Side-chain swaps in a nanobody against a HigA antidote protein

The target is a bacterial HigA family protein, the antidote of a toxin–antitoxin addiction module. The site is a largely helical surface with some adjoining loop residues, and the binder is a nanobody.

Target sequence: MDDPITPGEVLLEEYLKPMGVSQNAMARAIGVAPGVINEIVCDRRSITLVLSIRFGAFFGQSDDFWHGLQVECDFRKLAREKKRLTDSIRPASTLGRIKDTS

Starting binder: EVQLVESGGGLVQAGGSLRLSCVASGITSLKGALAWYRQPPGNERDWVATIVRDFTSYADSVKGRFTVSRDNAKNTLYLQMNSLEPEDTATYYCWDVGRLIWGQGTLVTVSS

Structure prediction before any mutation:
């Protein structure tokens, strides 16, 4: 739509702020070091599967909700680069016989 | 104050479909995370689906069968339920995560 959404933006603006939960309070509640939540909020740290499980437990969601959001956001960031990354890659179904190197 | 009202529940045969609605009053938009939960008879309330911004997620038991969506212009959250099974029998609640507000619930009964 307009700007790319980051997982940190969603966490801060759609969850923590409306709930009145500070970043430090969340970090304590889920057992992570101070600053981990801030790094996610600032888009300096990705939400790993382990973090996603902790977030899911905290918010009452599936284990993979936040990791899925991270993956989707990463795809959106890479949308323009996708063409460049895949230009020379042919699907395996188009390979008849792999050529030998002589 | 903000009120959430679910509707669309009822009796349906297995394999059937229902669409639940949750209407929010007293707010200008459905900002933040919104979710559907369900409480089967005699059991605890279980998470079903969440929508936040344009991202959605589902409990494993409903993936591929249920679709959560919202219409911000109508302040309405939807749950489209397809291929219903008797195990889907429950009272379904909408939940506004940020405001910590539950709706009153709408009963869905799936008969075999």
């Amino acid at each position: 739509m307009d700007d790319p959404i980051t997982p940190g933006e969603v966490l801060l603006e759609e969850y923590l702020k409306p709930m009145g939960v500070s970043q430090n309070a969340m970090a304590r509640a889920i057992g992570v070091a101070p600053g981990v939540i801030n790094e996610i909020v600032c888009d300096r740290r990705s939400i790993t599967l382990v973090l996603s499980i902790r977030f899911g437990a905290f918010f009452g969601q599936s284990d993979d909700f936040w990791h899925g959001l991270q993956v989707e956001c990463d795809f959106r960031k890479l949308a323009r680069e996708k063409k460049r990354l895949t230009d020379s890659i042919r699907p395996a179904s188009t390979l008849g016989r792999i050529k030998d190197t002589s | 104050e903000v009120q959430l009202v679910e509707s669309g529940g009822g009796l349906v045969q297995a394999g059937g479909s229902l669409r639940l609605s949750c209407v929010a009053s007293g707010i200008t938009s459905l900002k933040g995370a919104l979710a559907w939960y369900r409480q089967p008879p005699g059991n605890e309330r279980d998470w079903v689906a969440t929508i936040v911004r344009d991202f959605t997620s589902y409990a494993d038991s409903v993936k591929g069968r249920f679709t959560v969506s919202r219409d911000n212009a109508k302040n309405t959250l939807y749950l489209q339920m397809n291929s219903l099974e008797p195990e889907d029998t429950a009272t379904y609640y909408c939940w506004d995560v940020g405001r910590l507000i539950w709706g009153q619930g709408t009963l869905v009964t799936v008969s075999s």

Numbering runs sequentially along each chain, with no antibody scheme. The target site includes acidic Glu9 and Glu14, aromatic Tyr15, Phe59 and Phe65, a loop around Gln61, and a helical stretch reaching Arg76. Every structure and every effect on binding here is computed, not measured. Each mutant is built from and compared with the reference, the best design so far, which begins as the starting binder.

Binder Ala33, in CDR1, rests against target Tyr15. If I change alanine 33 to arginine, does binding go down?

Prediction: Yes, it drops sharply. No reliable bound structure emerges, perhaps because a long, charged side chain cannot fit where a methyl group meets the ring.

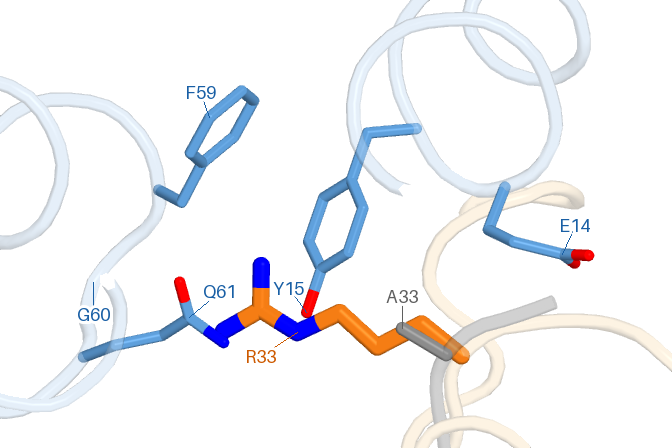
Alanine 33 (old side chain, gray) to arginine (new, orange), overlaid on the reference pose near target Glu14, Tyr15 and Phe59 (blue). Each close-up shows one of several predicted models, with close polar atoms joined by dashes; the text goes by what most predictions agree on, which may be fewer bonds.

Binder Phe55, in CDR2, lies against target Phe65, Gly68, Leu69 and Glu72. Should I expect phenylalanine 55 to asparagine to leave binding intact, or change it?

Prediction: Change it, much for the worse. The binder's placement becomes uncertain. A small polar amide probably cannot cover this helix face as a ring does.

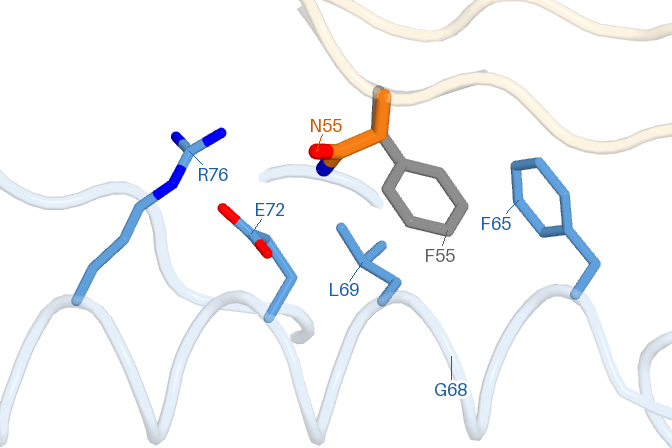
Phenylalanine 55 to asparagine, overlaid on the reference pose beside target Phe65, Gly68 and Leu69.

Binder Gly98, in CDR3, only grazes target Pro18 and Met19. Could glycine 98 to aspartate boost affinity?

Prediction: No, it likely reduces binding greatly, and no convincing complex forms. A charge may be unwelcome beside these nonpolar residues, or the loop may need glycine's flexibility.

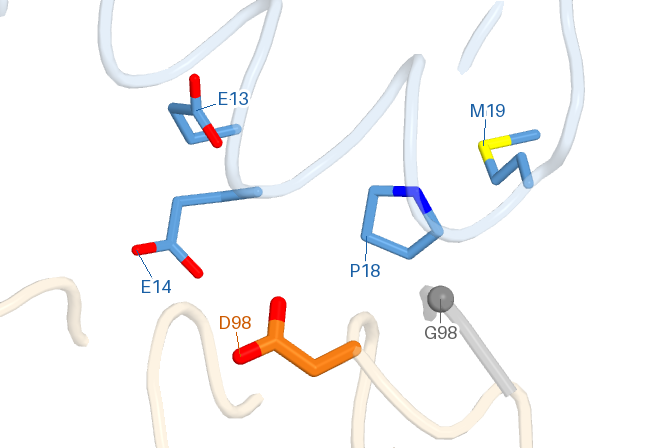
Glycine 98 to aspartate, with target Glu13, Glu14, Pro18 and Met19.

Binder Phe55 covers the target helix from Phe65 to Glu72. If I change phenylalanine 55 to glutamate, does binding go down?

Prediction: Yes, it falls steeply, with no dependable pose. The swap presumably gives up aromatic packing while bringing a negative charge near target Glu72.

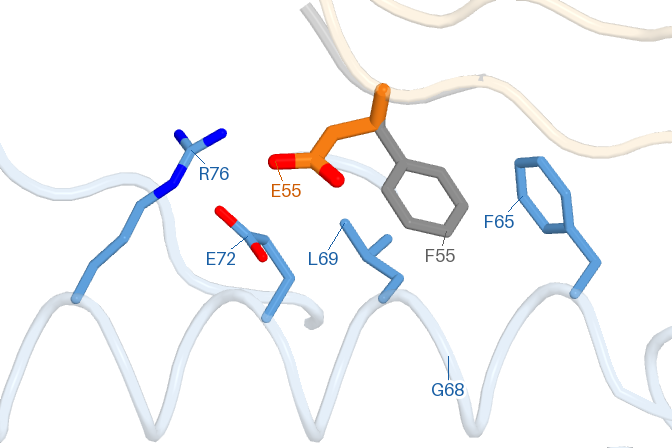
Phenylalanine 55 to glutamate, overlaid on the reference pose near target Phe65, Leu69 and Glu72.

Binder Gly32, in CDR1, brushes target Glu14, while binder Asp54, in CDR2, forms a salt bridge with target Arg76. Should I expect glycine 32 to methionine plus aspartate 54 to arginine to leave binding intact, or change it?

Prediction: Change it, greatly for the worse. The binder cannot be placed reliably. Repulsion from target Arg76 and crowding at binder position 32 are both plausible, but the pair does not separate them.

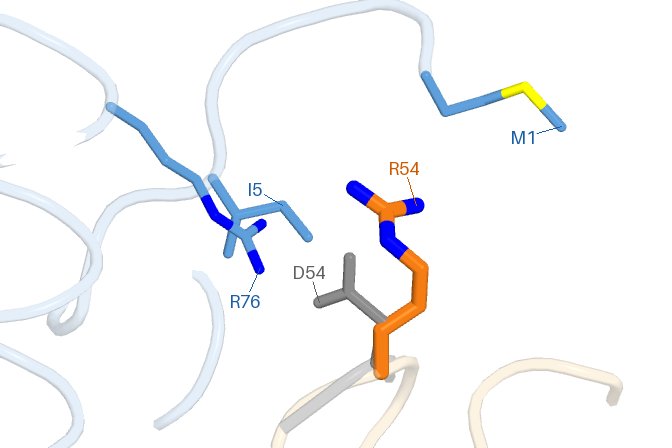
Aspartate 54 to arginine, overlaid on the reference pose with target Met1, Ile5 and Arg76.

Binder Tyr58, in CDR2, has no consistent target contact, and binder Gly32 just reaches target Glu14. Could glycine 32 to alanine with tyrosine 58 to phenylalanine boost affinity?

Prediction: No, it likely weakens binding severely, leaving the pose in doubt. The sparse contacts of these residues do not explain so large a loss.

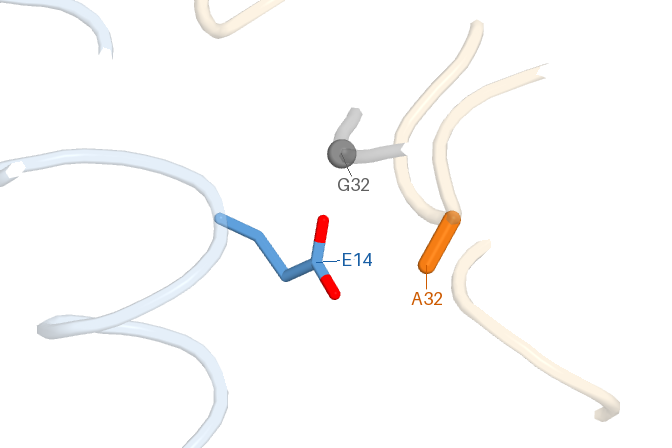
Glycine 32 to alanine, beside target Glu14.

Binder Lys31, in CDR1, lightly touches target Glu14, as binder Gly98 does target Pro18 and Met19. If I change lysine 31 to tyrosine and glycine 98 to leucine, does binding go down?

Prediction: Yes, it drops a long way, and no trustworthy pose remains. Both mutants that replace binder Gly98 fare badly, which suggests little tolerance for a side chain there, although the swap at 31 may contribute.

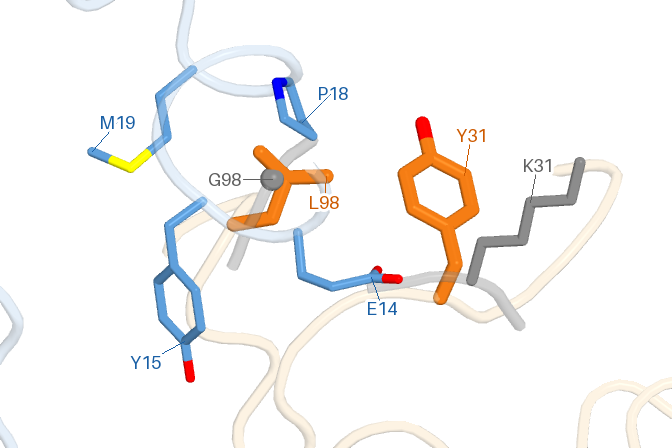
Glycine 98 to leucine and lysine 31 to tyrosine, with target Glu14, Tyr15, Pro18 and Met19.

Binder Asp54 pairs its charge with target Arg76. Should I expect aspartate 54 to tryptophan to leave binding intact, or change it?

Prediction: Change it, for the better. The indole lies against target Glu72, Cys73 and Arg76. Its broad surface probably offers more than a salt bridge that competes with water. Trp54 is carried into the new reference.

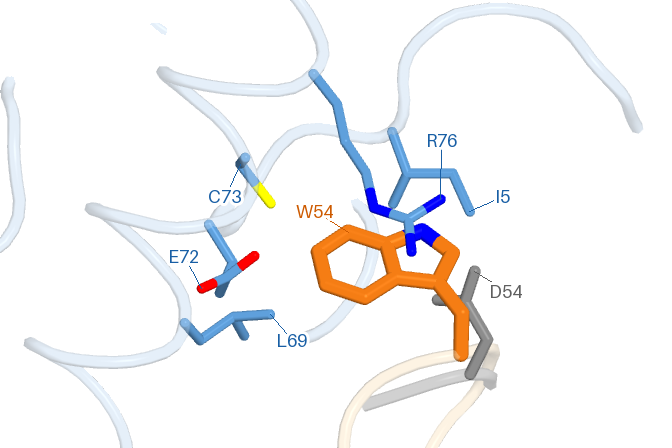
Aspartate 54 to tryptophan, with target Leu69, Glu72, Cys73 and Arg76.

Binder Val52, in CDR2, nestles against target Val10 and Glu14. Could valine 52 to phenylalanine boost affinity?

Prediction: No, it likely reduces binding drastically. No clear bound arrangement appears, suggesting that a space suited to valine is too tight for a phenyl ring.

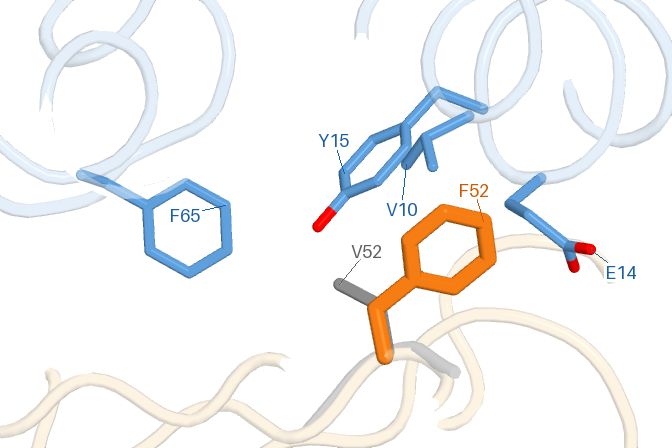
Valine 52 to phenylalanine, overlaid on the reference pose among target Val10, Glu14, Tyr15 and Phe65.

Binder Phe55 still contacts target Phe65, Gly68, Leu69 and Glu72. If I change phenylalanine 55 to tyrosine, does binding go down?

Prediction: No, it goes up. The ring stays against target Phe65, Gly68 and Leu69, and the tyrosine adds hydrogen bonds to the backbone of Phe65 and Leu69. Given the asparagine and glutamate results, polarity seems to help here when the ring is kept. Tyr55 joins Trp54 in the reference.

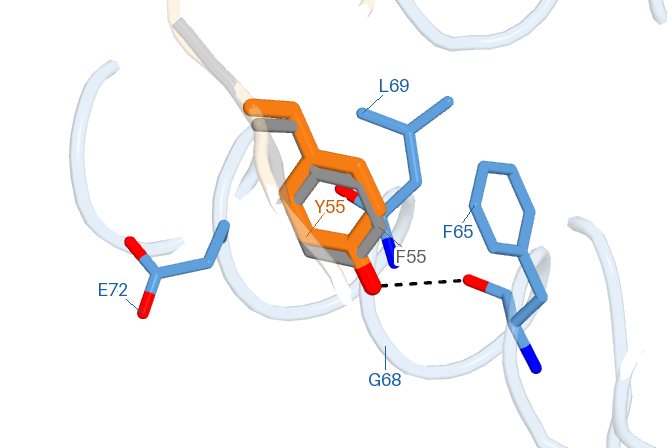
Phenylalanine 55 to tyrosine, with target Phe65, Gly68, Leu69 and Glu72.

Binder Ala33 touches target Tyr15. Binder Arg53, in CDR2, lies along target Ile5 and Glu14 and forms salt bridges with Glu9 and Glu14. Should I expect alanine 33 to valine plus arginine 53 to histidine to leave binding intact, or change it?

Prediction: Change it, much for the worse. Binder Val33 meets target Glu14 and Tyr15, and binder Leu100 gains target Pro18, but binder His53 keeps only target Ile5. Binder Tyr37 also loses its hydrogen bond to the target Gly60 backbone, and binder Val52 parts from target Glu14. A shorter, mostly neutral histidine losing both salt bridges is a likely cause, though the valine may also displace the binder.

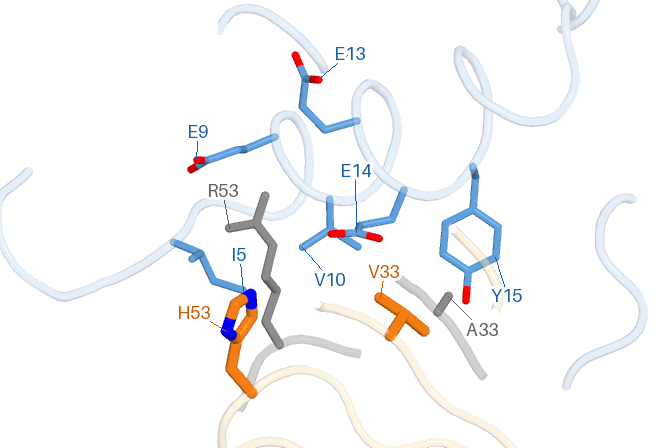
Arginine 53 to histidine and alanine 33 to valine, with target Ile5, Glu9, Glu14 and Tyr15.

Binder Val97, in CDR3, sits against target Tyr15. Could valine 97 to isoleucine boost affinity?

Prediction: No, it likely cuts binding sharply. Isoleucine still touches target Tyr15, but the binder's framework Trp47 loses target Gln61 and Phe65, and its Leu100 loses target Met19. The longer branch may fit awkwardly and shift the surrounding interface.

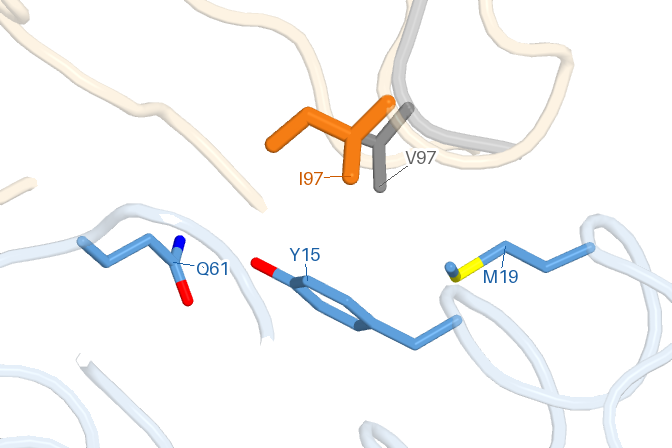
Valine 97 to isoleucine, with target Tyr15, Met19 and Gln61.

Binder Ser57, in CDR2, contacts target Phe65, and binder Val97 contacts target Tyr15. If I change serine 57 to alanine and valine 97 to phenylalanine, does binding go down?

Prediction: No, it rises. Binder Ala57 keeps target Phe65, while binder Phe97 reaches target Phe59 and Gln61 as well as Tyr15. Binder Thr50 also gains a hydrogen bond to target Gln61. A flat ring may fit where isoleucine does not, but neither swap can claim the gain alone. Both enter the reference.

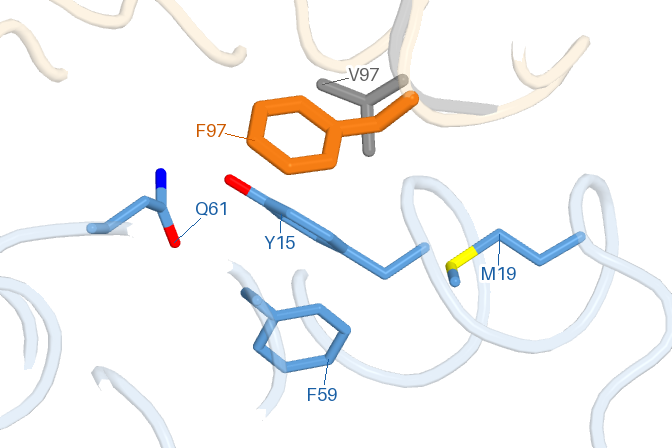
Valine 97 to phenylalanine, with target Tyr15, Met19, Phe59 and Gln61.

Binder Phe97 now spans target Tyr15, Phe59 and Gln61. Should I expect phenylalanine 97 to leucine to leave binding intact, or change it?

Prediction: Change it, greatly for the worse. Leucine retains only target Tyr15, and the hydrogen bond from binder Thr50 to target Gln61 disappears. The ring's shape and reach appear to matter beyond simple hydrophobicity.

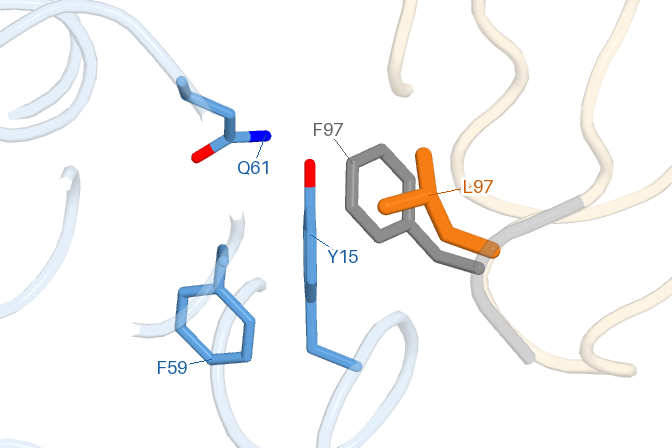
Phenylalanine 97 to leucine, with target Tyr15, Phe59 and Gln61.

Binder Arg53 bridges target Glu9 and Glu14 and touches Ile5. Could arginine 53 to lysine boost affinity?

Prediction: No, it likely reduces binding. Lysine keeps the packing against target Ile5 and Glu14 and the salt bridge to Glu14, but loses Glu9. Its single amine probably cannot span two carboxylates as arginine's broad guanidinium does.

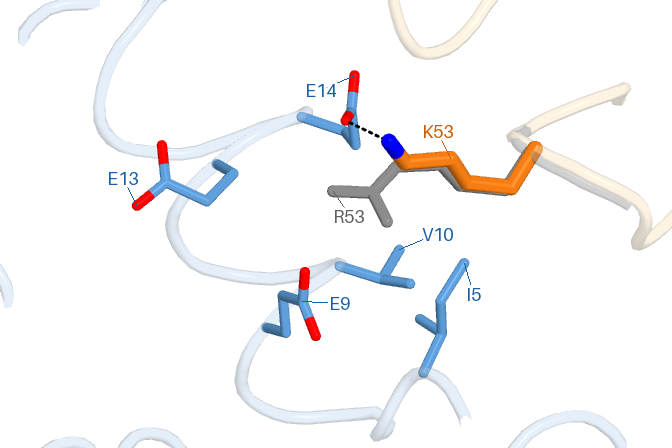
Arginine 53 to lysine, with target Ile5, Glu9 and Glu14.

In the current reference, binder Trp54 covers target Leu69, Glu72, Cys73 and Arg76. If I change tryptophan 54 to tyrosine, does binding go down?

Prediction: Yes, it drops. Tyrosine holds target Glu72 and Arg76 and picks up Ile5, but gives up Leu69 and Cys73. The smaller ring seems to cover this helix less well.

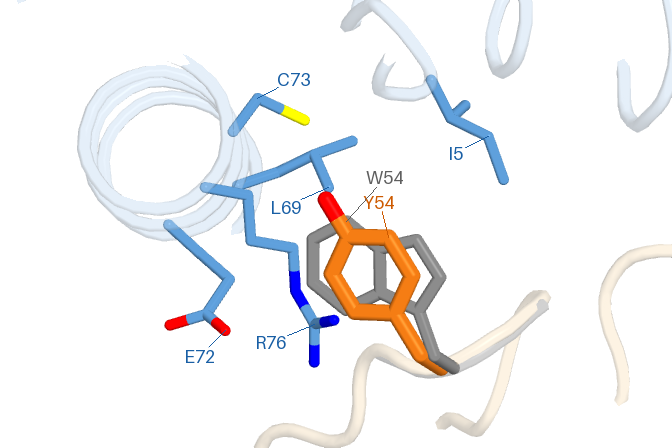
Tryptophan 54 to tyrosine, with target Ile5, Leu69, Glu72, Cys73 and Arg76.

The best design overall carries aspartate 54 to tryptophan, phenylalanine 55 to tyrosine, serine 57 to alanine and valine 97 to phenylalanine. It is predicted to bind far better than the start, with a confidently modelled interface.

Final binder: EVQLVESGGGLVQAGGSLRLSCVASGITSLKGALAWYRQPPGNERDWVATIVRWYTAYADSVKGRFTVSRDNAKNTLYLQMNSLEPEDTATYYCWDFGRLIWGQGTLVTVSS

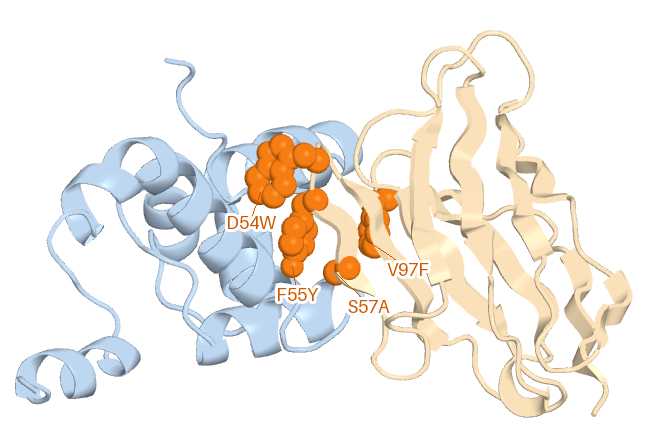
The whole final complex, with the target pale blue, the binder pale orange and the swapped side chains as orange spheres.

The predictions favor a binder whose CDR2 and CDR3 present well-matched aromatic rings. That means tryptophan at 54 over target Leu69 to Arg76, tyrosine at 55 bonding to the helix backbone, and phenylalanine at 97 against target Tyr15, Phe59 and Gln61. They also favor arginine at 53 to engage both target Glu9 and Glu14. The binder's Tyr37, Trp47 and Thr50 hold the target loop around Gln61, and its Ala57 is compatible, though untested alone.

They favor keeping the binder's Ala33, Val52 and Gly98 small, and possibly Gly32, which changes only in paired swaps. They argue against bulk at those positions, against losing the ring at 55 or 97, and against assuming that a similar side chain will serve as well at 53 or 54.